Student: The target is the BRCT domain of DNA ligase from Corynebacterium urealyticum: IQADLLAGLSIVVTGTLEDFDRSSAKEAIESRGGKATGSVSKKTDYLVAGAKAGSKLTKAEELGIPVLDEAGFHKLLSEGPGKGDAEED

The starting nanobody is: QWQLVESGGGLVQAGGSLRLSCTASGFSSDWLYEGWYRQTAGNEREWVAFILGGGDPFYADSVKGRFTISRDNAKNTVYLQMNSLKPEDTAVYYCATRLLFSRSRRRYWGQGTPVTVSS

Computed backbone of the complex, before any changes:
């Protein structure tokens, strides 16, 4: 596990995941240097949405926060945020 | 250069069905967030449904159970199947995408496809 793979990232997890509970998702984020937070804000880098994701999903869409499903969360945990995209505005 | 091409809009009677399509091309990343938004006159765009890289769909409460989003990766096309349509679903429907692992939070928009549901 790269201890700084997610350094500087604020991540909110909402809804029910298959491979993680609340504690294990937080640990996965924090062991990689990320910050697991409970509220979506403009500073949130990702919202991870599982089953029955509710009002936080709507807020993320309103604020333009990238939303990941569980497959996307696994990719983030293994590869970090900058791996897959050189296309810029 | 990128394109988002929508199709499938039109006029349909209440209770009917309509299928919207959105074909994306020219994006350098395969990790796309793709979704549908709609806008009624005098209101802000509201999200309707989106589908993520792993194929998981998400829906606004107002359309759950009636609309289904899906993706055909071979055609790079996202579909919105709209069943049990109601007059309040009347709107211009926009396809939108975002690069999931980009430094930018920019959404890329189609031009919109009008849907009218008559009573």
């Amino acid at each position: 596990i790269q201890a700084d793979l997610l350094a500087g990232l604020s991540i909110v997890v909402t809804g029910t995941l298959e491979d993680f509970d609340r504690s294990s998702a937080k640990e996965a984020i924090e062991s990689r240097g990320g910050k697991a937070t409970g509220s979506v804000s403009k500073k949130t880098d990702y919202l991870v949405a599982g089953a029955k994701a509710g009002s936080k999903l709507t807020k993320a869409e309103e604020l333009g926060i990238p939303v990941l499903d569980e497959a996307g969360f696994h990719k983030l945990l293994s590869e970090g945020p900058g791996k897959g995209d050189a296309e810029e505005d | 250069q990128w394109q988002l091409v929508e199709s499938g809009g039109g006029l349909v009677q209440a209770g009917g069905s309509l299928r919207l399509s959105c074909t994306a091309s020219g994006f350098s990343s395969d990790w796309l967030y793709e979704g549908w938004y709609r806008q009624t006159a005098g209101n802000e765009r509201e999200w309707v449904a989106f589908i993520l890289g792993g194929g998981d769909p998400f829906y606004a409460d107002s359309v759950k159970g009636r609309f289904t989003i899906s993706r055909d990766n071979a055609k790079n096309t996202v579909y919105l199947q709209m069943n049990s349509l109601k007059p309040e679903d009347t709107a211009v429907y926009y396809c939108a995408t975002r690069l999931l692992f980009s430094r930018s939070r920019r959404r890329y928009w189609g031009q919109g496809t009008p849907v009218t549901v008559s009573s």

Numbering each chain sequentially, how does it sit?

Tutor: All structures and binding outcomes here come from computation, not experiment. The binder's Tyr33, Tyr37 and Arg107 surround target Glu61, while CDR2 lies across target Leu57, Val67 and Asp69. In CDR3, Leu100 and Phe101 cover target Leu68, and Arg98 and Arg105 hydrogen-bond to the target's backbone.

Student: What about aspartate in place of both Trp31 in CDR1, which touches target Lys75, and Arg103 in CDR3, which has no steady partner?

Tutor: That candidate ranks worse. No reliable pose emerges, so contacts cannot explain why.

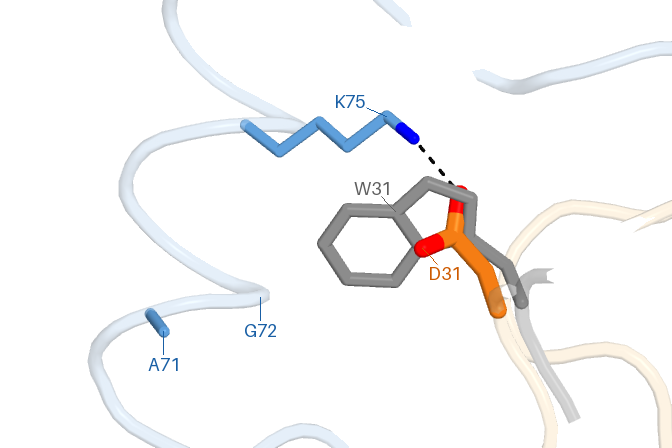
Aspartate in place of Trp31 near target Lys75, with the old side chain gray, the new orange and target residues blue. Only one of the repeated predictions is pictured each time, with dashes for its possible hydrogen bonds; only those that persist from model to model count as bonds in the text.

Student: And asparagine in place of Tyr33, CDR1's partner for target Glu61, with tyrosine in place of Phe101, which contacts target Tyr46, Leu68, Lys75 and Leu76?

Tutor: It ranks better, becoming the best design so far. Asn33 and Tyr101 hydrogen-bond to the target backbone at Val67 and Gly72 respectively, and CDR3 reaches target Glu87. Either mutation could be responsible.

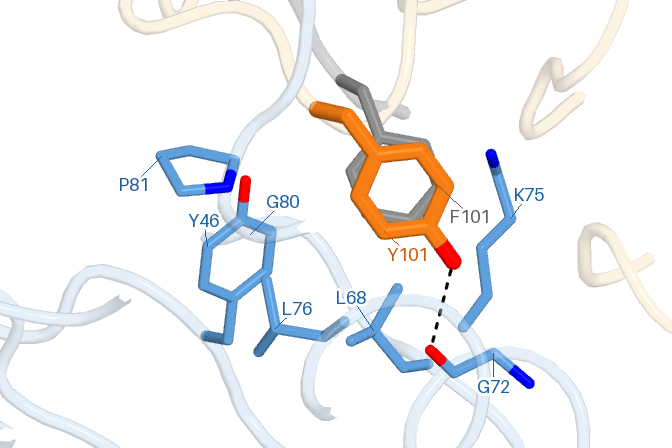
Tyrosine in place of Phe101, near target Leu68, Gly72 and Lys75.

Student: From there, tryptophan in place of that Tyr101, and tyrosine in place of Ser102, which grazes target Tyr46 and Asp85?

Tutor: The pair ranks worse. Trp101 loses target Leu68 and the Gly72 bond, while Tyr102 adds little. The larger rings may fit poorly.

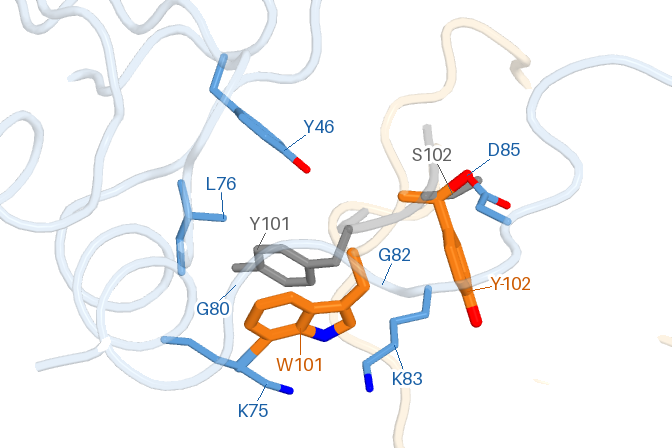
Tryptophan and tyrosine in place of Tyr101 and Ser102, near target Tyr46 and Lys75.

Student: In CDR2, Gly54's backbone bonds to target Asp69. What about histidine in its place?

Tutor: It ranks worse, despite keeping that bond and touching target Ala71. Distant contacts with the target's tail, at Glu88 and Asp89, disappear, perhaps because the binder shifts.

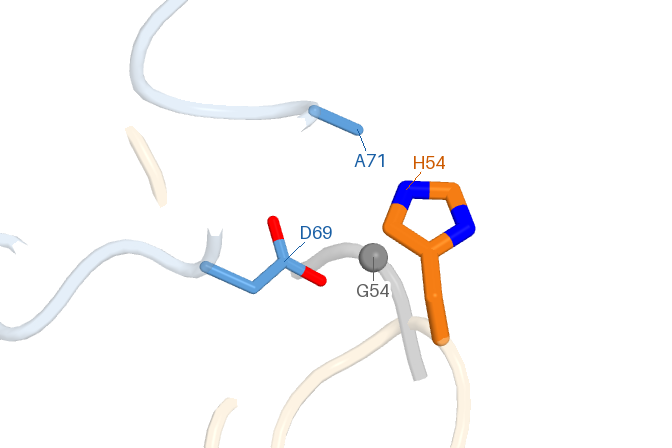
Histidine in place of Gly54, near target Asp69 and Ala71.

Student: And glycine in place of Leu52, which rests on target Val67 and Asp69?

Tutor: This ranks far better and is carried forward. Gly52 hardly meets the target, but binder Trp47, Phe50 and Phe58 gain contacts with target Leu57, Val67 and Asp69 respectively. Removing the side chain probably lets those rings settle closer.

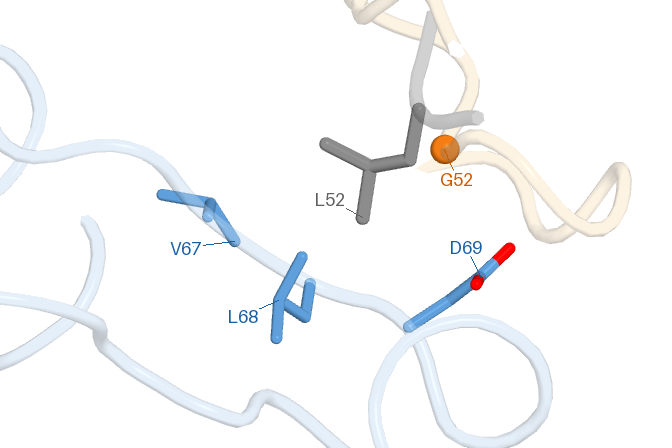
Glycine in place of Leu52, near target Val67 and Asp69.

Student: What about lysine in place of CDR1's Ser28, which bonds to target Glu88, and tryptophan in place of Gly54, beside target Asp69?

Tutor: That candidate ranks far worse. Lys28 gains a salt bridge to target Asp89, but binder positions 54 and 55 lose their backbone bonds to Asp69. Bulk may distort this glycine turn.

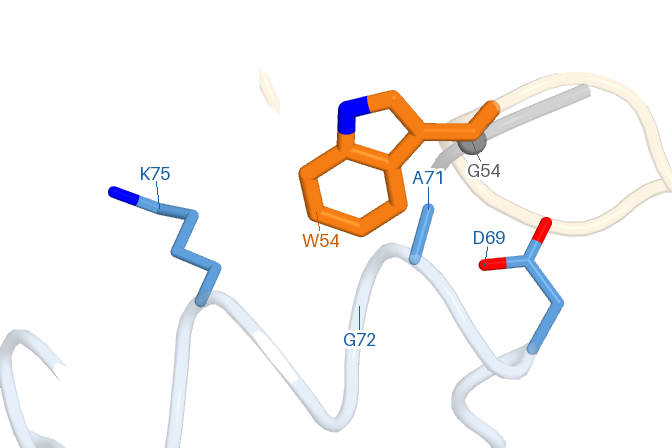
Tryptophan in place of Gly54, near target Asp69, Ala71 and Lys75.

Student: Leucine in place of Phe27, the CDR1 ring against target Glu88?

Tutor: It ranks worse. Leu27 finds no steady partner, and binder Trp2 and Ser28 also lose Glu88, suggesting that the ring helps position the tail.

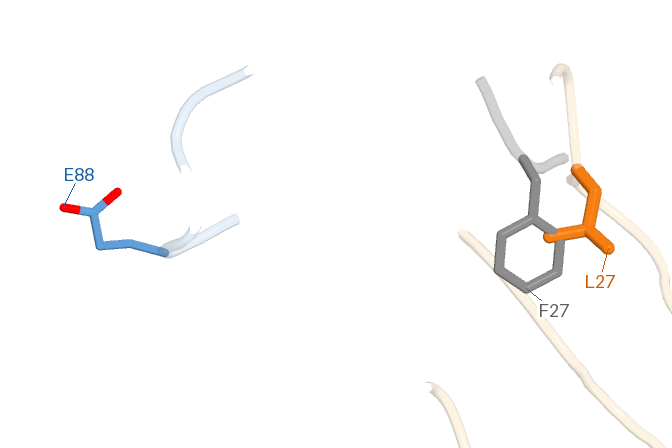
Leucine in place of Phe27, near target Glu88.

Student: How about arginine in place of CDR1's Leu32, which lacks steady contacts, and histidine in place of Arg107, CDR3's salt bridge to target Glu61?

Tutor: Together they rank better, and both stay. Arg32 remains unengaged and His107 only brushes Glu61, while binder Tyr101 gains a backbone bond to target Asp85. These contacts don't readily explain the gain.

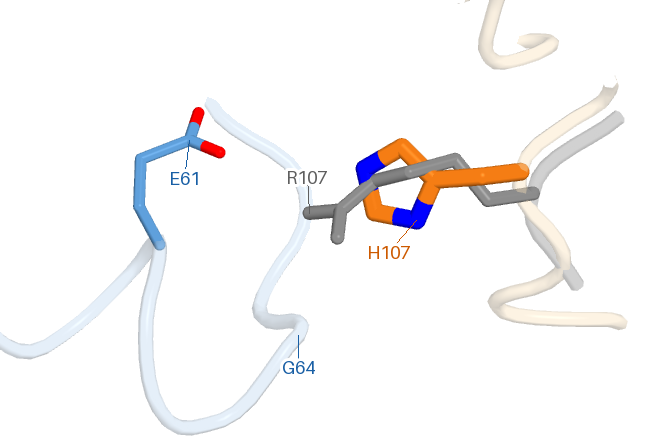
Histidine in place of Arg107, near target Glu61 and Gly64.

Student: And phenylalanine in place of Tyr101, removing the hydroxyl that bonds to target Gly72?

Tutor: The ranking is about the same, so tyrosine stays. Phe101 loses the bonds to target Gly72 and Asp85 but keeps the packing and adds Pro81. The ring seems to matter more than its hydroxyl.

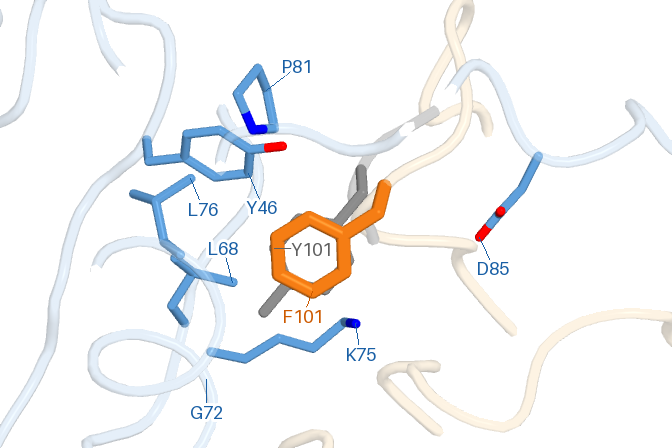
Phenylalanine in place of Tyr101, near target Tyr46, Leu68 and Leu76.

Student: What about leucine in place of Gly52, which grazes target Asp69, with tyrosine in place of Arg103, which skims target Lys83 to Asp85?

Tutor: This ranks far worse. Tyr103 holds nothing steadily, and Leu52 regains target Val67 while binder Phe50 loses Val67 and Leu57. That fits leucine obstructing its neighbors, although both mutations could contribute.

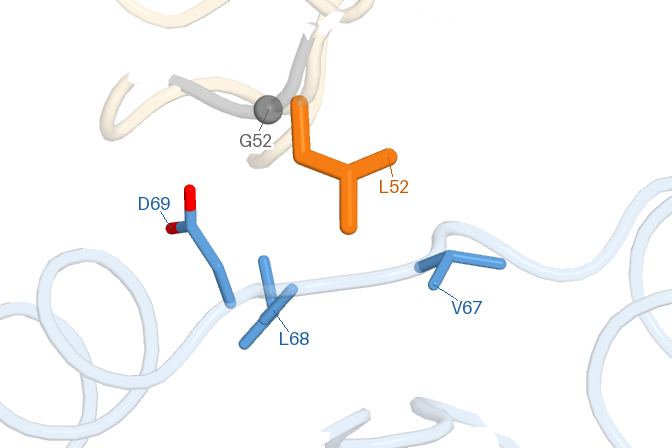
Leucine in place of Gly52, near target Val67 and Asp69.

Student: Glutamine in place of Trp31, now on target Ala71, Gly72 and Lys75, plus asparagine in place of CDR3's Tyr108, which holds target Glu88?

Tutor: It ranks far worse. Gln31 scarcely reaches Lys75 and Asn108 has no stable contact, so two aromatic surfaces are lost, probably loosening both helix and tail contacts.

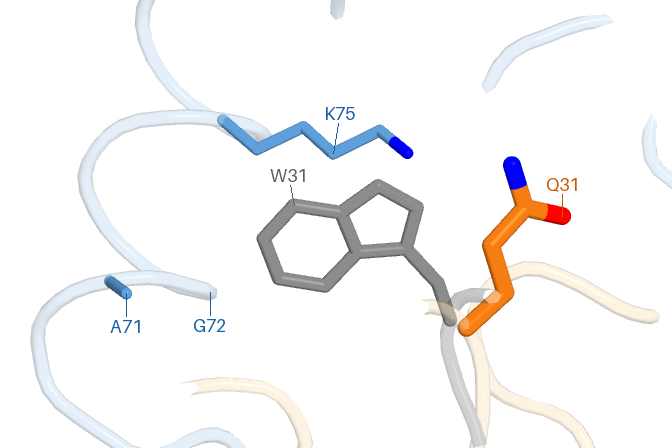
Glutamine in place of Trp31, near target Ala71, Gly72 and Lys75.

Student: And asparagine in place of Tyr108 alone?

Tutor: Worse than the best design so far, though less so than the pair. Binder Trp2, Phe27 and Ser28 also lose contacts with target Glu88, suggesting they hold it cooperatively with Tyr108.

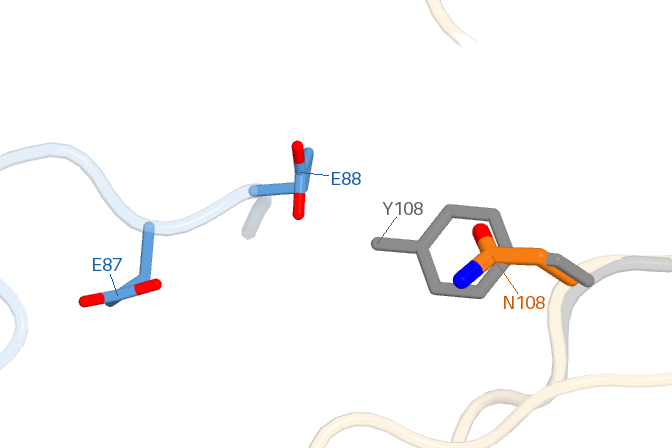
Asparagine in place of Tyr108, near target Glu87 and Glu88.

Student: What about histidine in place of Tyr108, with lysine in place of CDR1's Ser29, which brushes target Asp85 and Glu88?

Tutor: That ranks worse. Lys29 finds no partner despite the acidic tail, and His108 only grazes Glu88, perhaps lacking tyrosine's reach to its backbone.

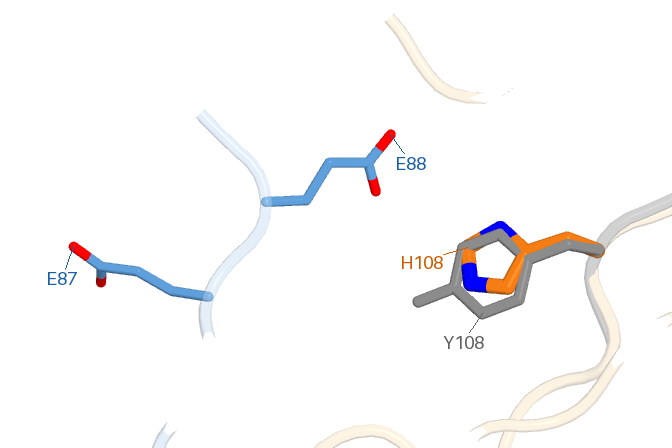
Histidine in place of Tyr108, near target Glu87 and Glu88.

Student: Asparagine in place of Trp31, on the target's Lys75 helix, and aspartate in place of CDR3's Leu99, against target Glu88?

Tutor: The candidate ranks far worse. Asn31 keeps only Lys75, Asp99 is disengaged, and several Glu88 contacts vanish. Aspartate plausibly repels the acidic tail.

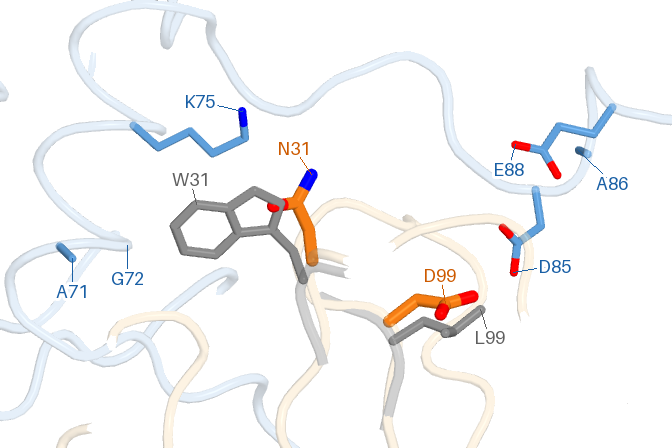
Asparagine and aspartate in place of Trp31 and Leu99, near target Lys75 and Glu88.

Student: And asparagine in place of Trp31 by itself?

Tutor: It ranks about level, and tryptophan stays. Asn31 still touches target Lys75, and most tail contacts survive. That points to Asp99, alone or in combination, as the pair's problem.

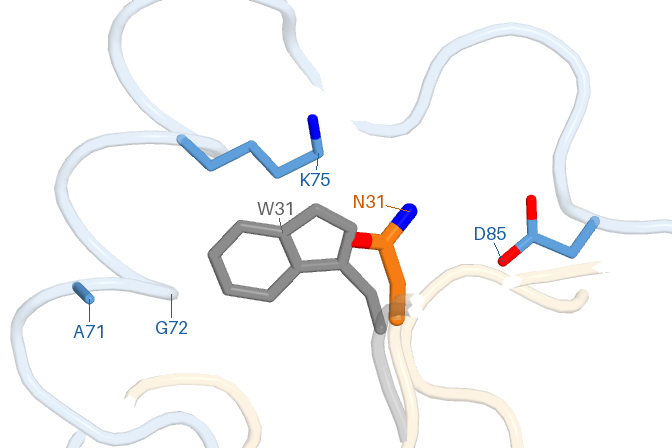
Asparagine in place of Trp31, near target Lys75 and Asp85.

Student: What about arginine in place of Leu100, on target Leu68, with glutamine in place of Arg105, which bonds to the target backbone at Lys42 and Thr44?

Tutor: It ranks far worse, with no dependable pose to inspect. Charge on a hydrophobic patch or the loss of arginine's bonds could each be responsible.

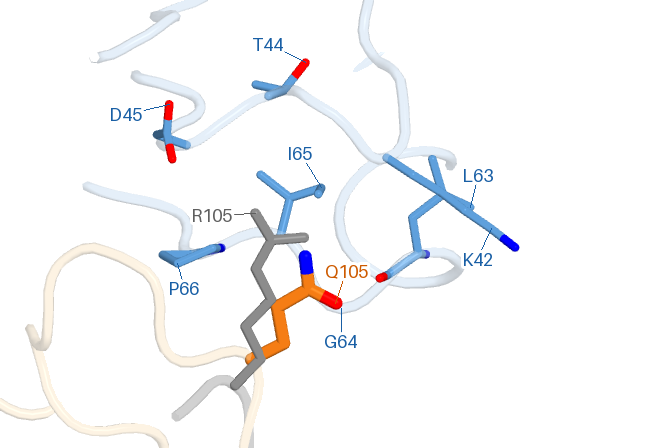
Glutamine in place of Arg105, near target Lys42, Thr44 and Pro66.

Student: How about aspartate in place of both Trp31, on target Ala71, Gly72 and Lys75, and Leu99, against target Glu88?

Tutor: This ranks worse. Asp31 forms a salt bridge with target Lys75, but Asp99 and several other binder residues lose contacts with target Glu88. The bridge may only partly offset repulsion at the tail.

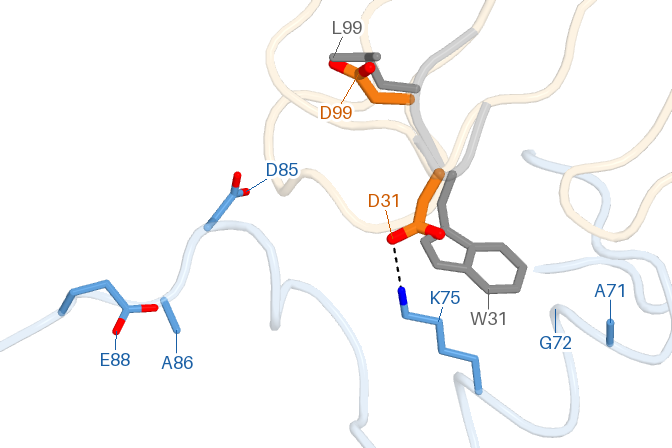
Aspartate in place of Trp31 and Leu99, near target Lys75 and Glu88.

Student: Tyrosine in place of Phe27, on target Glu88, and phenylalanine in place of Arg98, which bonds to the target backbone at Gly64 and Ile65?

Tutor: They rank worse. Tyr27 loses Glu88, while Phe98 touches target Pro66 but cannot donate arginine's hydrogen bonds. Either loss could matter.

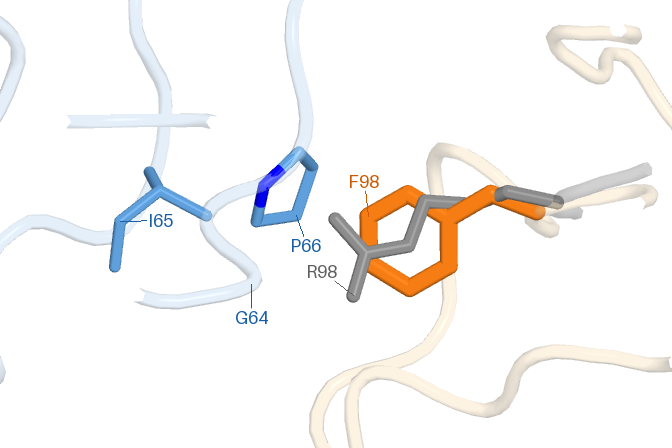
Phenylalanine in place of Arg98, near target Gly64, Ile65 and Pro66.

Student: And glutamine in place of Trp31, by target Lys75, with phenylalanine in place of Asn33, which bonds to target Val67?

Tutor: That ranks far worse. Gln31 bonds to Lys75, but Phe33 trades the backbone bond for contact with target Glu61, and binder Leu100 loses target Leu68. The ring may displace CDR3.

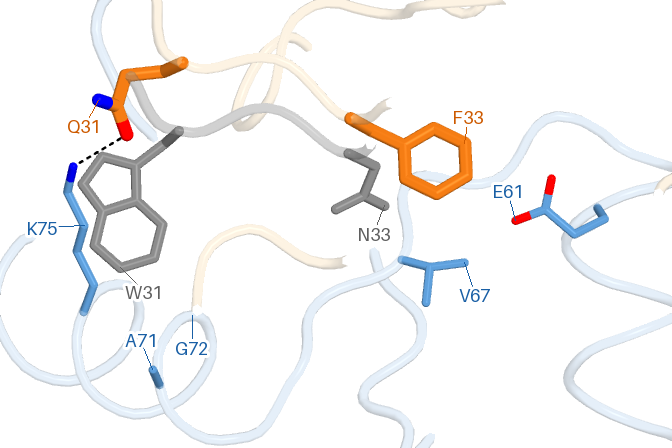
Glutamine and phenylalanine in place of Trp31 and Asn33, near target Glu61, Val67 and Lys75.

Student: Which design is best overall?

Tutor: The one carrying Arg32, Asn33, Gly52, Tyr101 and His107, which ranks far better than the start and has a confidently predicted interface: QWQLVESGGGLVQAGGSLRLSCTASGFSSDWRNEGWYRQTAGNEREWVAFIGGGGDPFYADSVKGRFTISRDNAKNTVYLQMNSLKPEDTAVYYCATRLLYSRSRRHYWGQGTPVTVSS

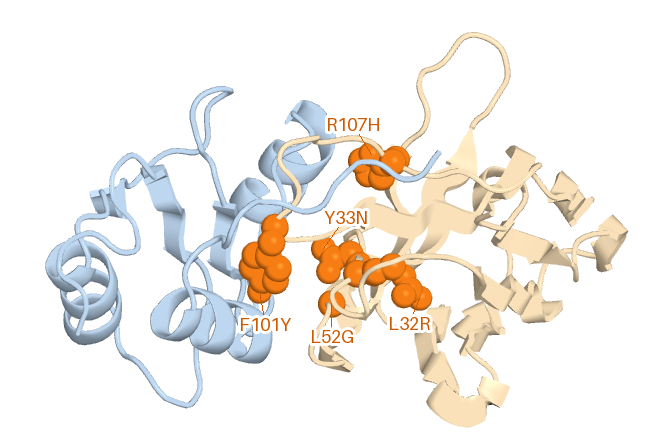
The final complex, with the target pale blue, the binder pale orange and changed side chains as orange spheres.

Student: What does this target want from a binder?

Tutor: The predictions favor glycine at binder positions 52 and 54, with Trp47, Phe50 and Phe58 against target Leu57, and Leu100 plus tyrosine or phenylalanine at 101 over target Leu68. They favor keeping Asn33, Arg98 and Arg105 as donors to the target's backbone, though none is changed alone, and Phe27, Leu99 and Tyr108 around target Glu88. Binder position 31 tolerates asparagine. The predictions disfavor bulk at 52 or 54, negative charge at 99, and smaller replacements for the rings that hold the tail.